# Editing a nanobody against a bacterial response regulator

The target is a two-component response regulator from Sandaracinus amylolyticus, or possibly one domain of it. The binding site spans a helical face and the loops beside it.

Target sequence: MARLLVAEDYDDFRELLADYLRARGHDVIEARNGAEAVEAARLEHPDAIVMDLMMPVRDGASATRELKSSSATRGIPVVAVTAAAPRGVPAQEICPGCDALVAKPVDFGTLLGTLASLLRS

Starting nanobody (VHH): QVQLVESGGGVVQTGDSLMLSCTVSGHTSGIQVYGWFRQTPRKQREFVAAIFAKDDETIYGNSVKGRFTVSRDNAKNMVYLRMNSLKPEDTAVYFCAVLTPEYGGGGLVGDEFYWGQGTQVTVSS

Backbone model:
């Protein structure tokens, strides 16, 4: 049971993912862009963030950089979601500050397992 | 590439049941999720229910949980939504959708929903 922030601009996909996570007992806060994600992280104090890197208004890499620059939010694990995740490339090379990567197309089980791993630490 | 055709919509009264059907045809290999969404004129499209191709796990939006059931017939490439205890707030255009890998010129690029034309459900008070 955790409080998760899901930042994704594709509304139908975000809602599906959010309800998938809720069905597994999580509380889910939704954000439609990087600016909403930063604001929600500051106000709601999520235990982890699922951050799509490609979003309008403010992208996920920029949002992650801001979150990791502040003592209030830098401790929140960030799982980046991206279509451009070459195999074997560390998260820090694709998204500096991100704690893990999940490649698109999203395997929901892999995402859930990645979140569980990060939440245990 | 994928074709989706919904049927079964109509006008019903509060408390009634209705079953929607969706025929899925064309390039159906690789579909990850079969889903139902709905939309009213005043709101963004809302998730209703989904069934996962891999293991037939189902998930539901909060507003329909306990009242609606999604199911599949793999042999017929059909997806169903049984709607029980209908309320006026269930009035919407219901869309069948599938989530599938999207391919570009250079290969796999992500996930994409493909949509039917929608079927109207109207619940009278």

Every structure and change in binding described here comes from computation, not experiment. Residues are numbered sequentially along each chain, without an antibody numbering scheme.

The target's helical face offers hydrophobic F13, L16, Y20 and F108 among charged D12, E15, D19 and R24, while its loops include Y10, A83 to R87, and K104 to D107. The nanobody initially meets the helices with framework and CDR residues, and reaches the loops with CDR3.

All edits are to the nanobody. Each variant is built on and compared with the reference, the best design so far.

## L to Y at position 108, V to G at position 109

In CDR3, L108 packs against target P105, and V109 grazes target A83.

The pair gives a predicted gain and becomes the reference. Y108 now rests on target A83, and G109 lies lightly against target A83, K104 and P105, although binder E112 loses its hydrogen bond to target Y10. Glycine may let the loop settle differently, but the edits cannot be credited separately.

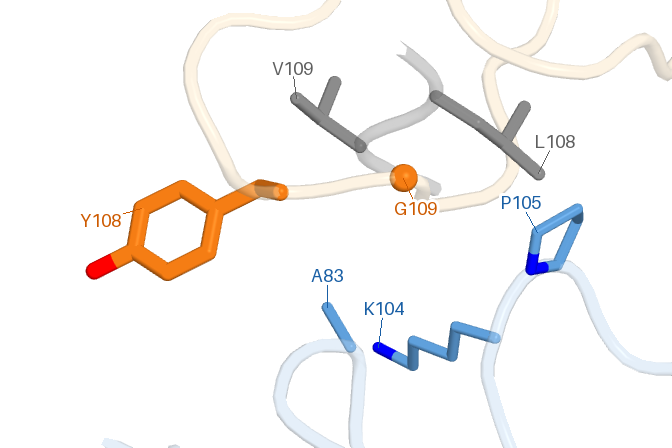
L to Y at 108 and V to G at 109 near target A83, K104 and P105, with old side chains gray, new ones orange and target residues blue. The close-ups each come from a single predicted structure, whose polar contacts are dashed; the text follows the consensus of the predictions, so the two can differ.

## G to K at position 110

G110, also in CDR3, only brushes target K104 and P105.

Lysine brings a predicted gain and is kept. Its own contacts are just as faint, but binder Y108 now packs on target A84. The benefit may be indirect, since replacing glycine restricts the shapes a loop can take.

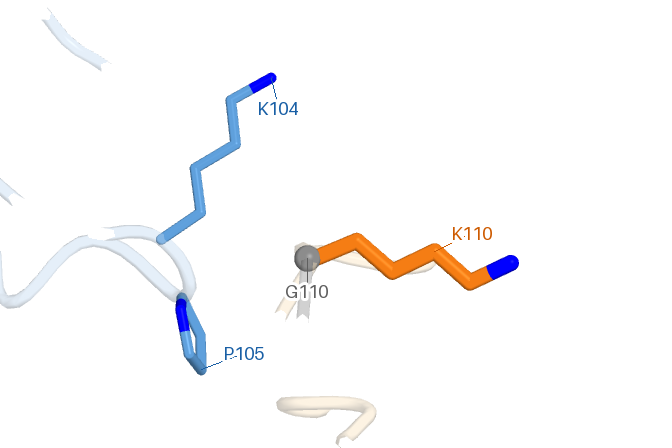
G to K at 110 beside target K104 and P105.

## F to Q at position 52, F to L at position 113

F52 in CDR2 lies against target Y20 and F108. F113 in CDR3 packs on target Y10, D12 and F13, and its backbone hydrogen-bonds to that tyrosine.

The result is a large predicted loss, with no reliable model of the complex, so the reference stands. Both edits remove a ring from an aromatic patch, and either could be responsible.

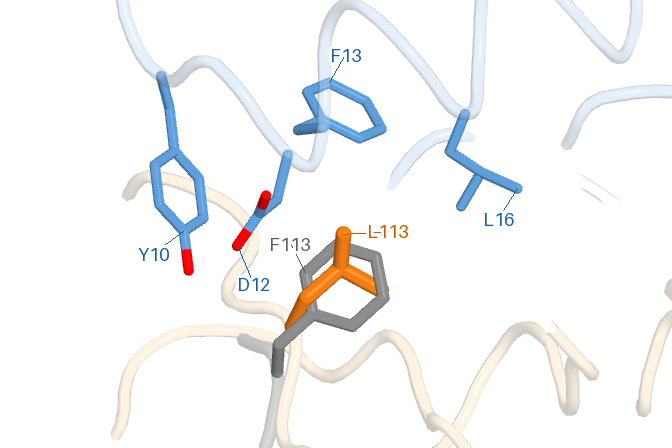
F to L at 113 among target Y10, D12, F13 and L16.

## P to K at position 101, G to L at position 104

Within CDR3, P101 rests on target P105, while G104 has no consistent contact with the target.

A predicted gain makes this the new reference. K101 keeps the proline contact and forms a salt bridge with target D107, whereas L104 finds no lasting partner. Elsewhere, binder Q32 hydrogen-bonds to the backbone of target F108, binder G107 pairs backbone to backbone with target A85, and binder Y108 reaches target P86. The gain could come from the charge pair or from this wider settling.

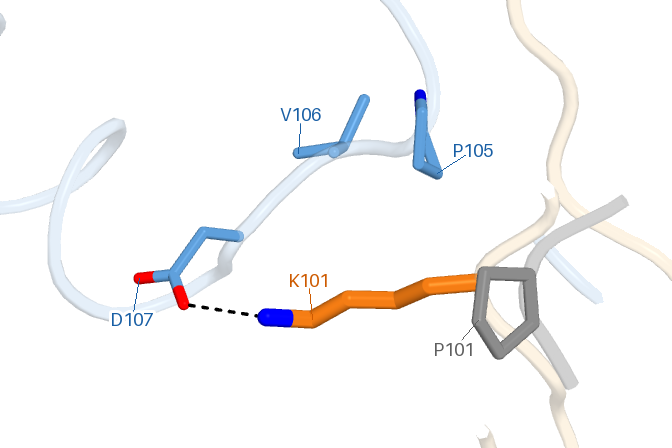
P to K at 101 beside target P105, V106 and D107.

## E to D at position 57

E57 in CDR2 forms a salt bridge with target R24.

Predicted binding is essentially unchanged, and the reference stays. D57 makes the same bridge, which suggests the flexible arginine can accommodate either length of acid.

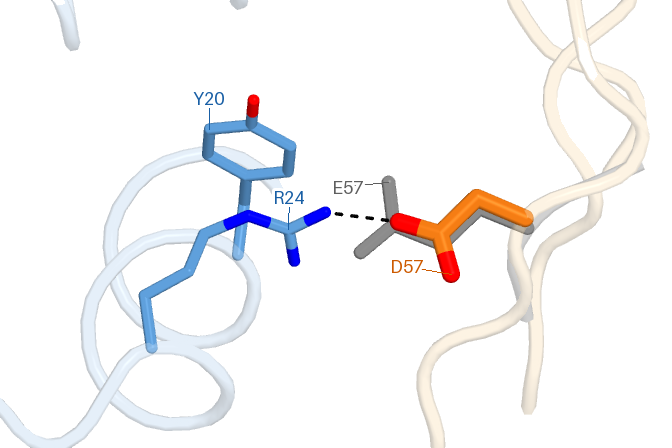
E to D at 57 near target Y20 and R24.

## Q to T at position 32, K to A at position 101

Q32 in CDR1 hydrogen-bonds to the backbone of target V106 and F108 and packs on the latter. K101 lies against target P105 and D107, forming its salt bridge.

The variant shows no clear predicted gain or loss and is not adopted. T32 loses steady contact, A101 keeps only target P105, and binder I59 slips off target A23. The lost polar contacts therefore seem dispensable, perhaps because water is nearly as good a partner for these groups.

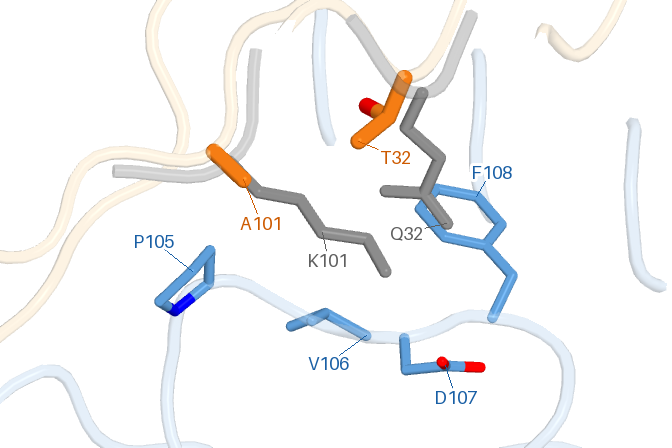
Q to T at 32 and K to A at 101 along target P105 to F108.

## I to Y at position 59, K to V at position 101

I59 in CDR2 packs against target Y20 and A23, while K101 meets target P105 and D107.

Together the edits cause a large predicted loss and are dropped; no dependable pose emerges. Since position 101 has tolerated alanine, suspicion falls on tyrosine crowding the helix, although the branched valine could also disturb CDR3.

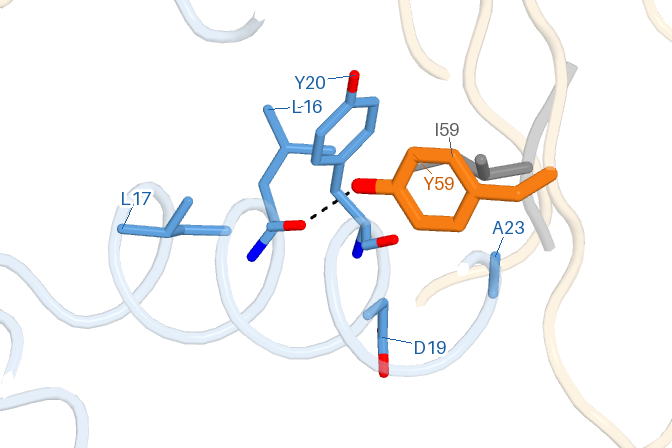
I to Y at 59 facing target L16, D19, Y20 and A23.

## E to D at position 102, K to R at position 110

Both CDR3 residues sit at the margin: E102 skims target P105, and K110 skims target K104 and P105.

Although both charges are preserved, the outcome is a predicted loss, and the reference holds. The new side chains touch the same residues as lightly as before. However, backbone hydrogen bonds disappear between binder G107 and target A85, binder G109 and target A83, and binder F113 and target Y10. One or both edits probably shift the loop.

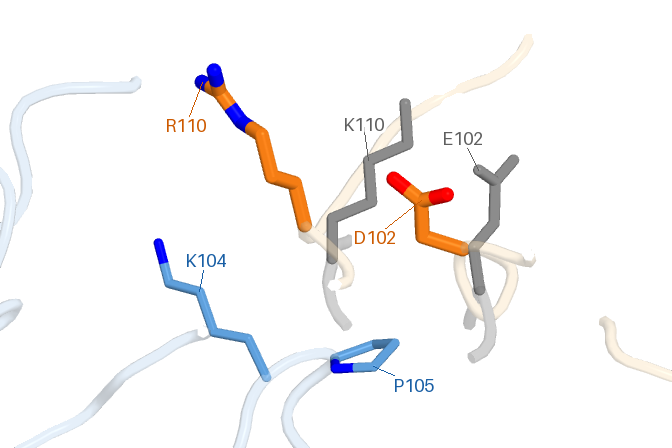
E to D at 102 and K to R at 110 near target K104 and P105.

## V to F at position 33, D to M at position 111

V33 in CDR1 touches target L16. D111 in CDR3 packs on target F13, P105 and V106 and hydrogen-bonds to that valine's backbone.

A large predicted loss rules the pair out, and the complex cannot be modelled with confidence. Phenylalanine may be too bulky for the valine's space, and methionine cannot stand in for aspartate's hydrogen bonding. Either could explain the result.

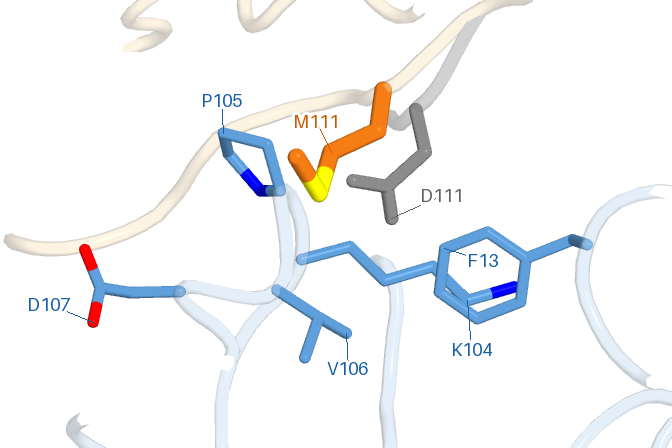
D to M at 111 near target F13, P105 and V106, with the variant laid onto the reference pose.

## F to M at position 52, E to F at position 57, E to I at position 102

F52 contacts target Y20 and F108, E57 pairs with target R24, and E102 barely reaches target P105.

This combination yields a predicted gain and takes over as the reference. M52 retains the phenylalanine's partners, F57 spreads over target Y20, A23 and R24, and I102 stays peripheral. Binder D55 now supplies the salt bridge to target R24. Binder I59 trades target A23 for D19, and binder F113 loses its backbone bond to target Y10. Covering more of the helix while keeping the arginine paired plausibly helps, though no edit is tested alone.

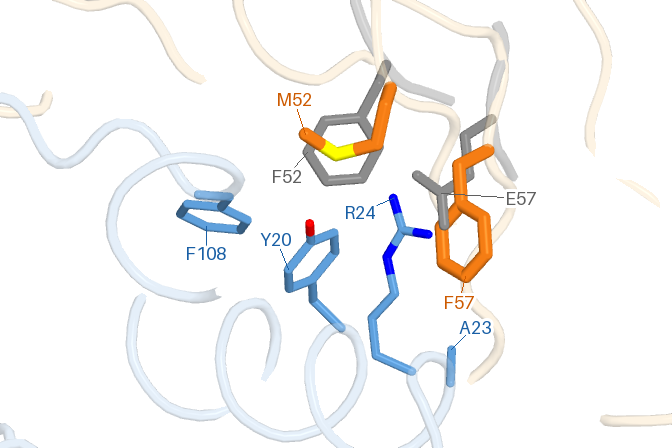
F to M at 52 and E to F at 57 against target Y20, A23, R24 and F108.

## I to P at position 102, G to A at position 106, F to Y at position 113

I102 grazes target P105, and G106 grazes target P86 and R87. F113 nestles among target Y10, D12, F13 and L16.

The predicted loss is large, leaving no trustworthy pose, and the edits are discarded. The added hydroxyl may not fit at 113, or proline and alanine may constrain CDR3 unfavorably. Both variants that replace F113 fare badly, but each carries other edits.

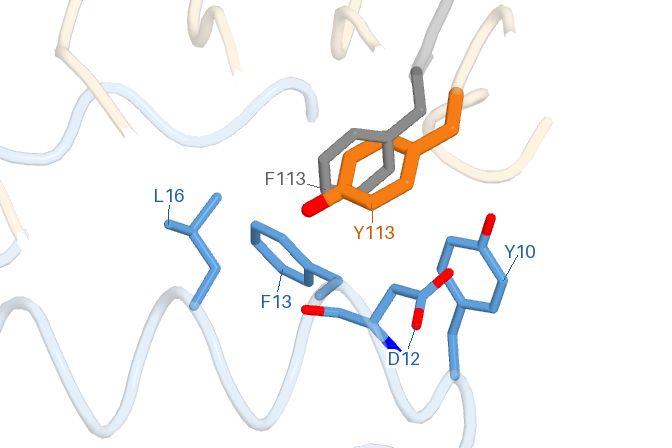
F to Y at 113 among target Y10, D12, F13 and L16.

## L to F at position 99, G to V at position 106, G to L at position 109

L99 in CDR3 packs on target F13, L16 and F108. G106 lightly touches target P86 and R87, and G109 makes a backbone hydrogen bond with target A83.

The reference survives, as this variant suffers a large predicted loss. F99 misses target L16, V106 makes no steady contact, and L109 rests on target P105 instead of bonding to A83. Binder Y103, G107 and Y108 also lose their holds on target P105, A85 and A84, respectively. The added bulk appears to displace the loop.

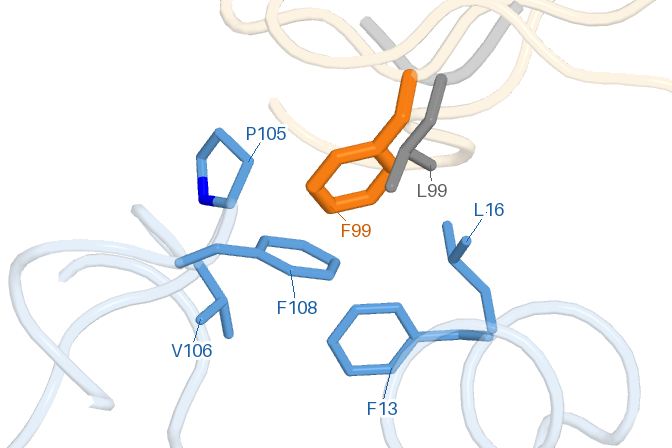
L to F at 99 near target F13, L16 and F108.

## G to S at position 107, G to A at position 109

These binder glycines hydrogen-bond, backbone to backbone, with target A85 and A83, respectively.

Even these small additions produce a predicted loss and are not kept. Both bonds vanish: S107 merely brushes target A83, A85 and P86, and A109 packs on target P105. Binder Y108 gains target A83, but binder L99 leaves target L16, binder Y103 leaves target P105, and the salt bridge from binder K101 breaks. Glycine probably permits a close approach or backbone shape that other residues resist.

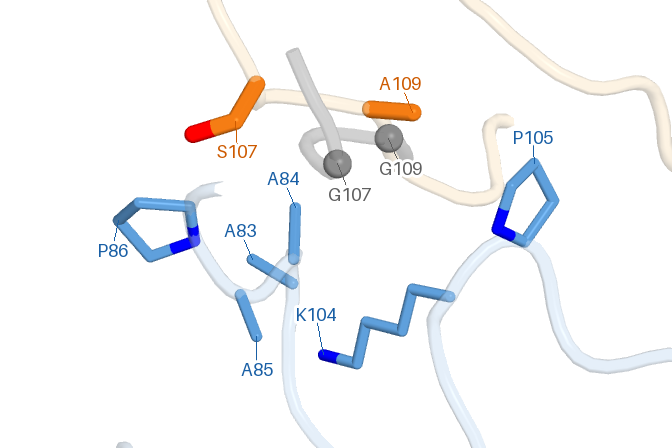
G to S at 107 and G to A at 109 near target A83 to P86 and P105.

## L to I at position 99, G to S at position 109

L99 lies against target F13, L16 and F108, and G109 bonds to the backbone of target A83.

Here the predicted loss is large, so the reference is retained. I99 keeps only target L16, and S109 just grazes target Y10. Binder G107 loses its bond to target A85, binder D111 leaves target F13, and binder F113 leaves target L16. Isoleucine's different branching may loosen the hydrophobic cluster while serine unseats the loop, but their shares are unknown.

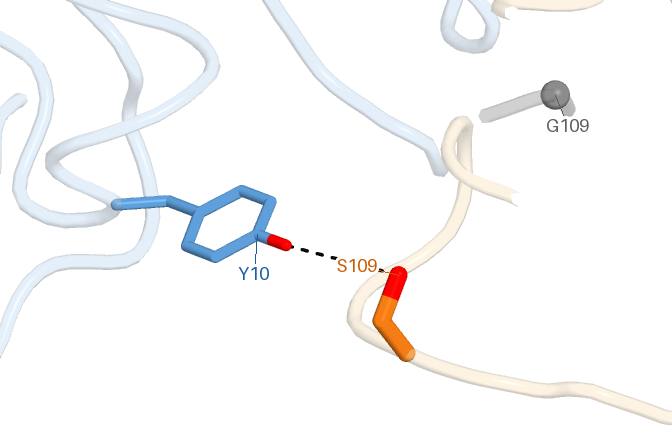
G to S at 109 near target Y10, with the reference laid onto the variant's pose.

## K to G at position 110

K110 makes only glancing contact with target K104 and P105.

Restoring glycine leads to a predicted loss, so lysine stays. The local contacts look the same, but binder G107 loses its backbone bond to target A85. This again suggests that lysine helps by shaping the loop.

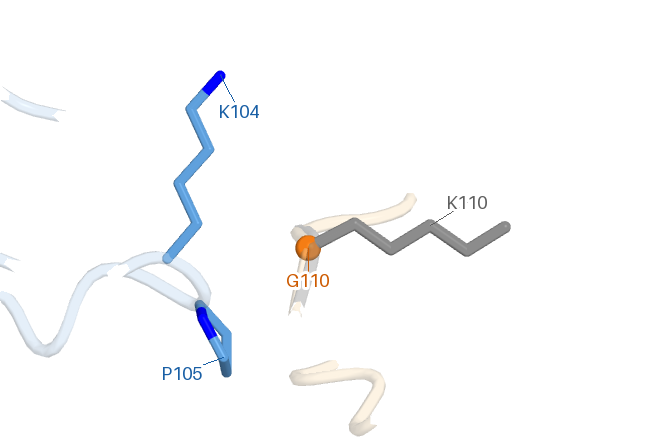
K to G at 110 beside target K104 and P105.

## The resulting design

The best design overall is the variant that introduces M52, F57 and I102. It also carries K101, L104, Y108, G109 and K110, and it shows a large predicted gain over the start, with a confidently modelled interface.

Final sequence: QVQLVESGGGVVQTGDSLMLSCTVSGHTSGIQVYGWFRQTPRKQREFVAAIMAKDDFTIYGNSVKGRFTVSRDNAKNMVYLRMNSLKPEDTAVYFCAVLTKIYLGGGYGKDEFYWGQGTQVTVSS

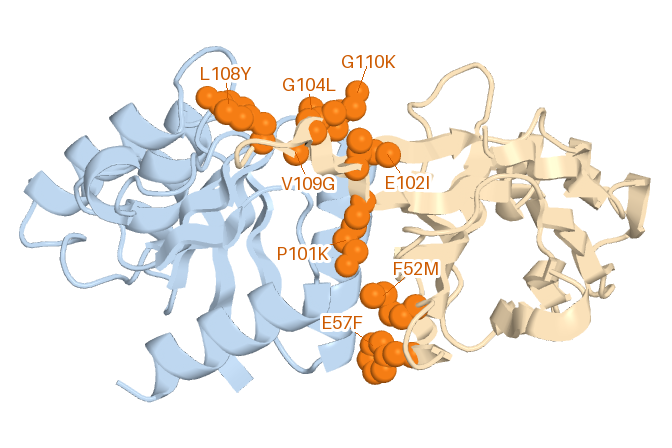
The whole final complex, with the target pale blue, the binder pale orange and side chains that differ from the start as orange spheres.

## What this target wants from a binder

The predictions favor close hydrophobic packing around target F13 and L16, supplied by binder V33, L99 and F113, with binder D111 bonding to the backbone of target V106. Around target Y20, they favor binder M52, F57 and I59, with binder D55 paired to target R24. Framework F37, R45, F47 and W115 meet the helix from target D12 to D19, but are never varied.

Along target A83 to P86, the favored arrangement is binder Y108 between glycines at 107 and 109, which make backbone hydrogen bonds. Lysine is preferred to glycine at binder position 110 despite its faint contacts, whereas the polar contacts of binder Q32 and K101 appear optional.

The predictions argue against adding side chains at binder positions 107 and 109, adding bulk at 33 or 59, and replacing L99, D111 or F113. Each of these cautions rests on combined edits, so the individual culprits remain uncertain.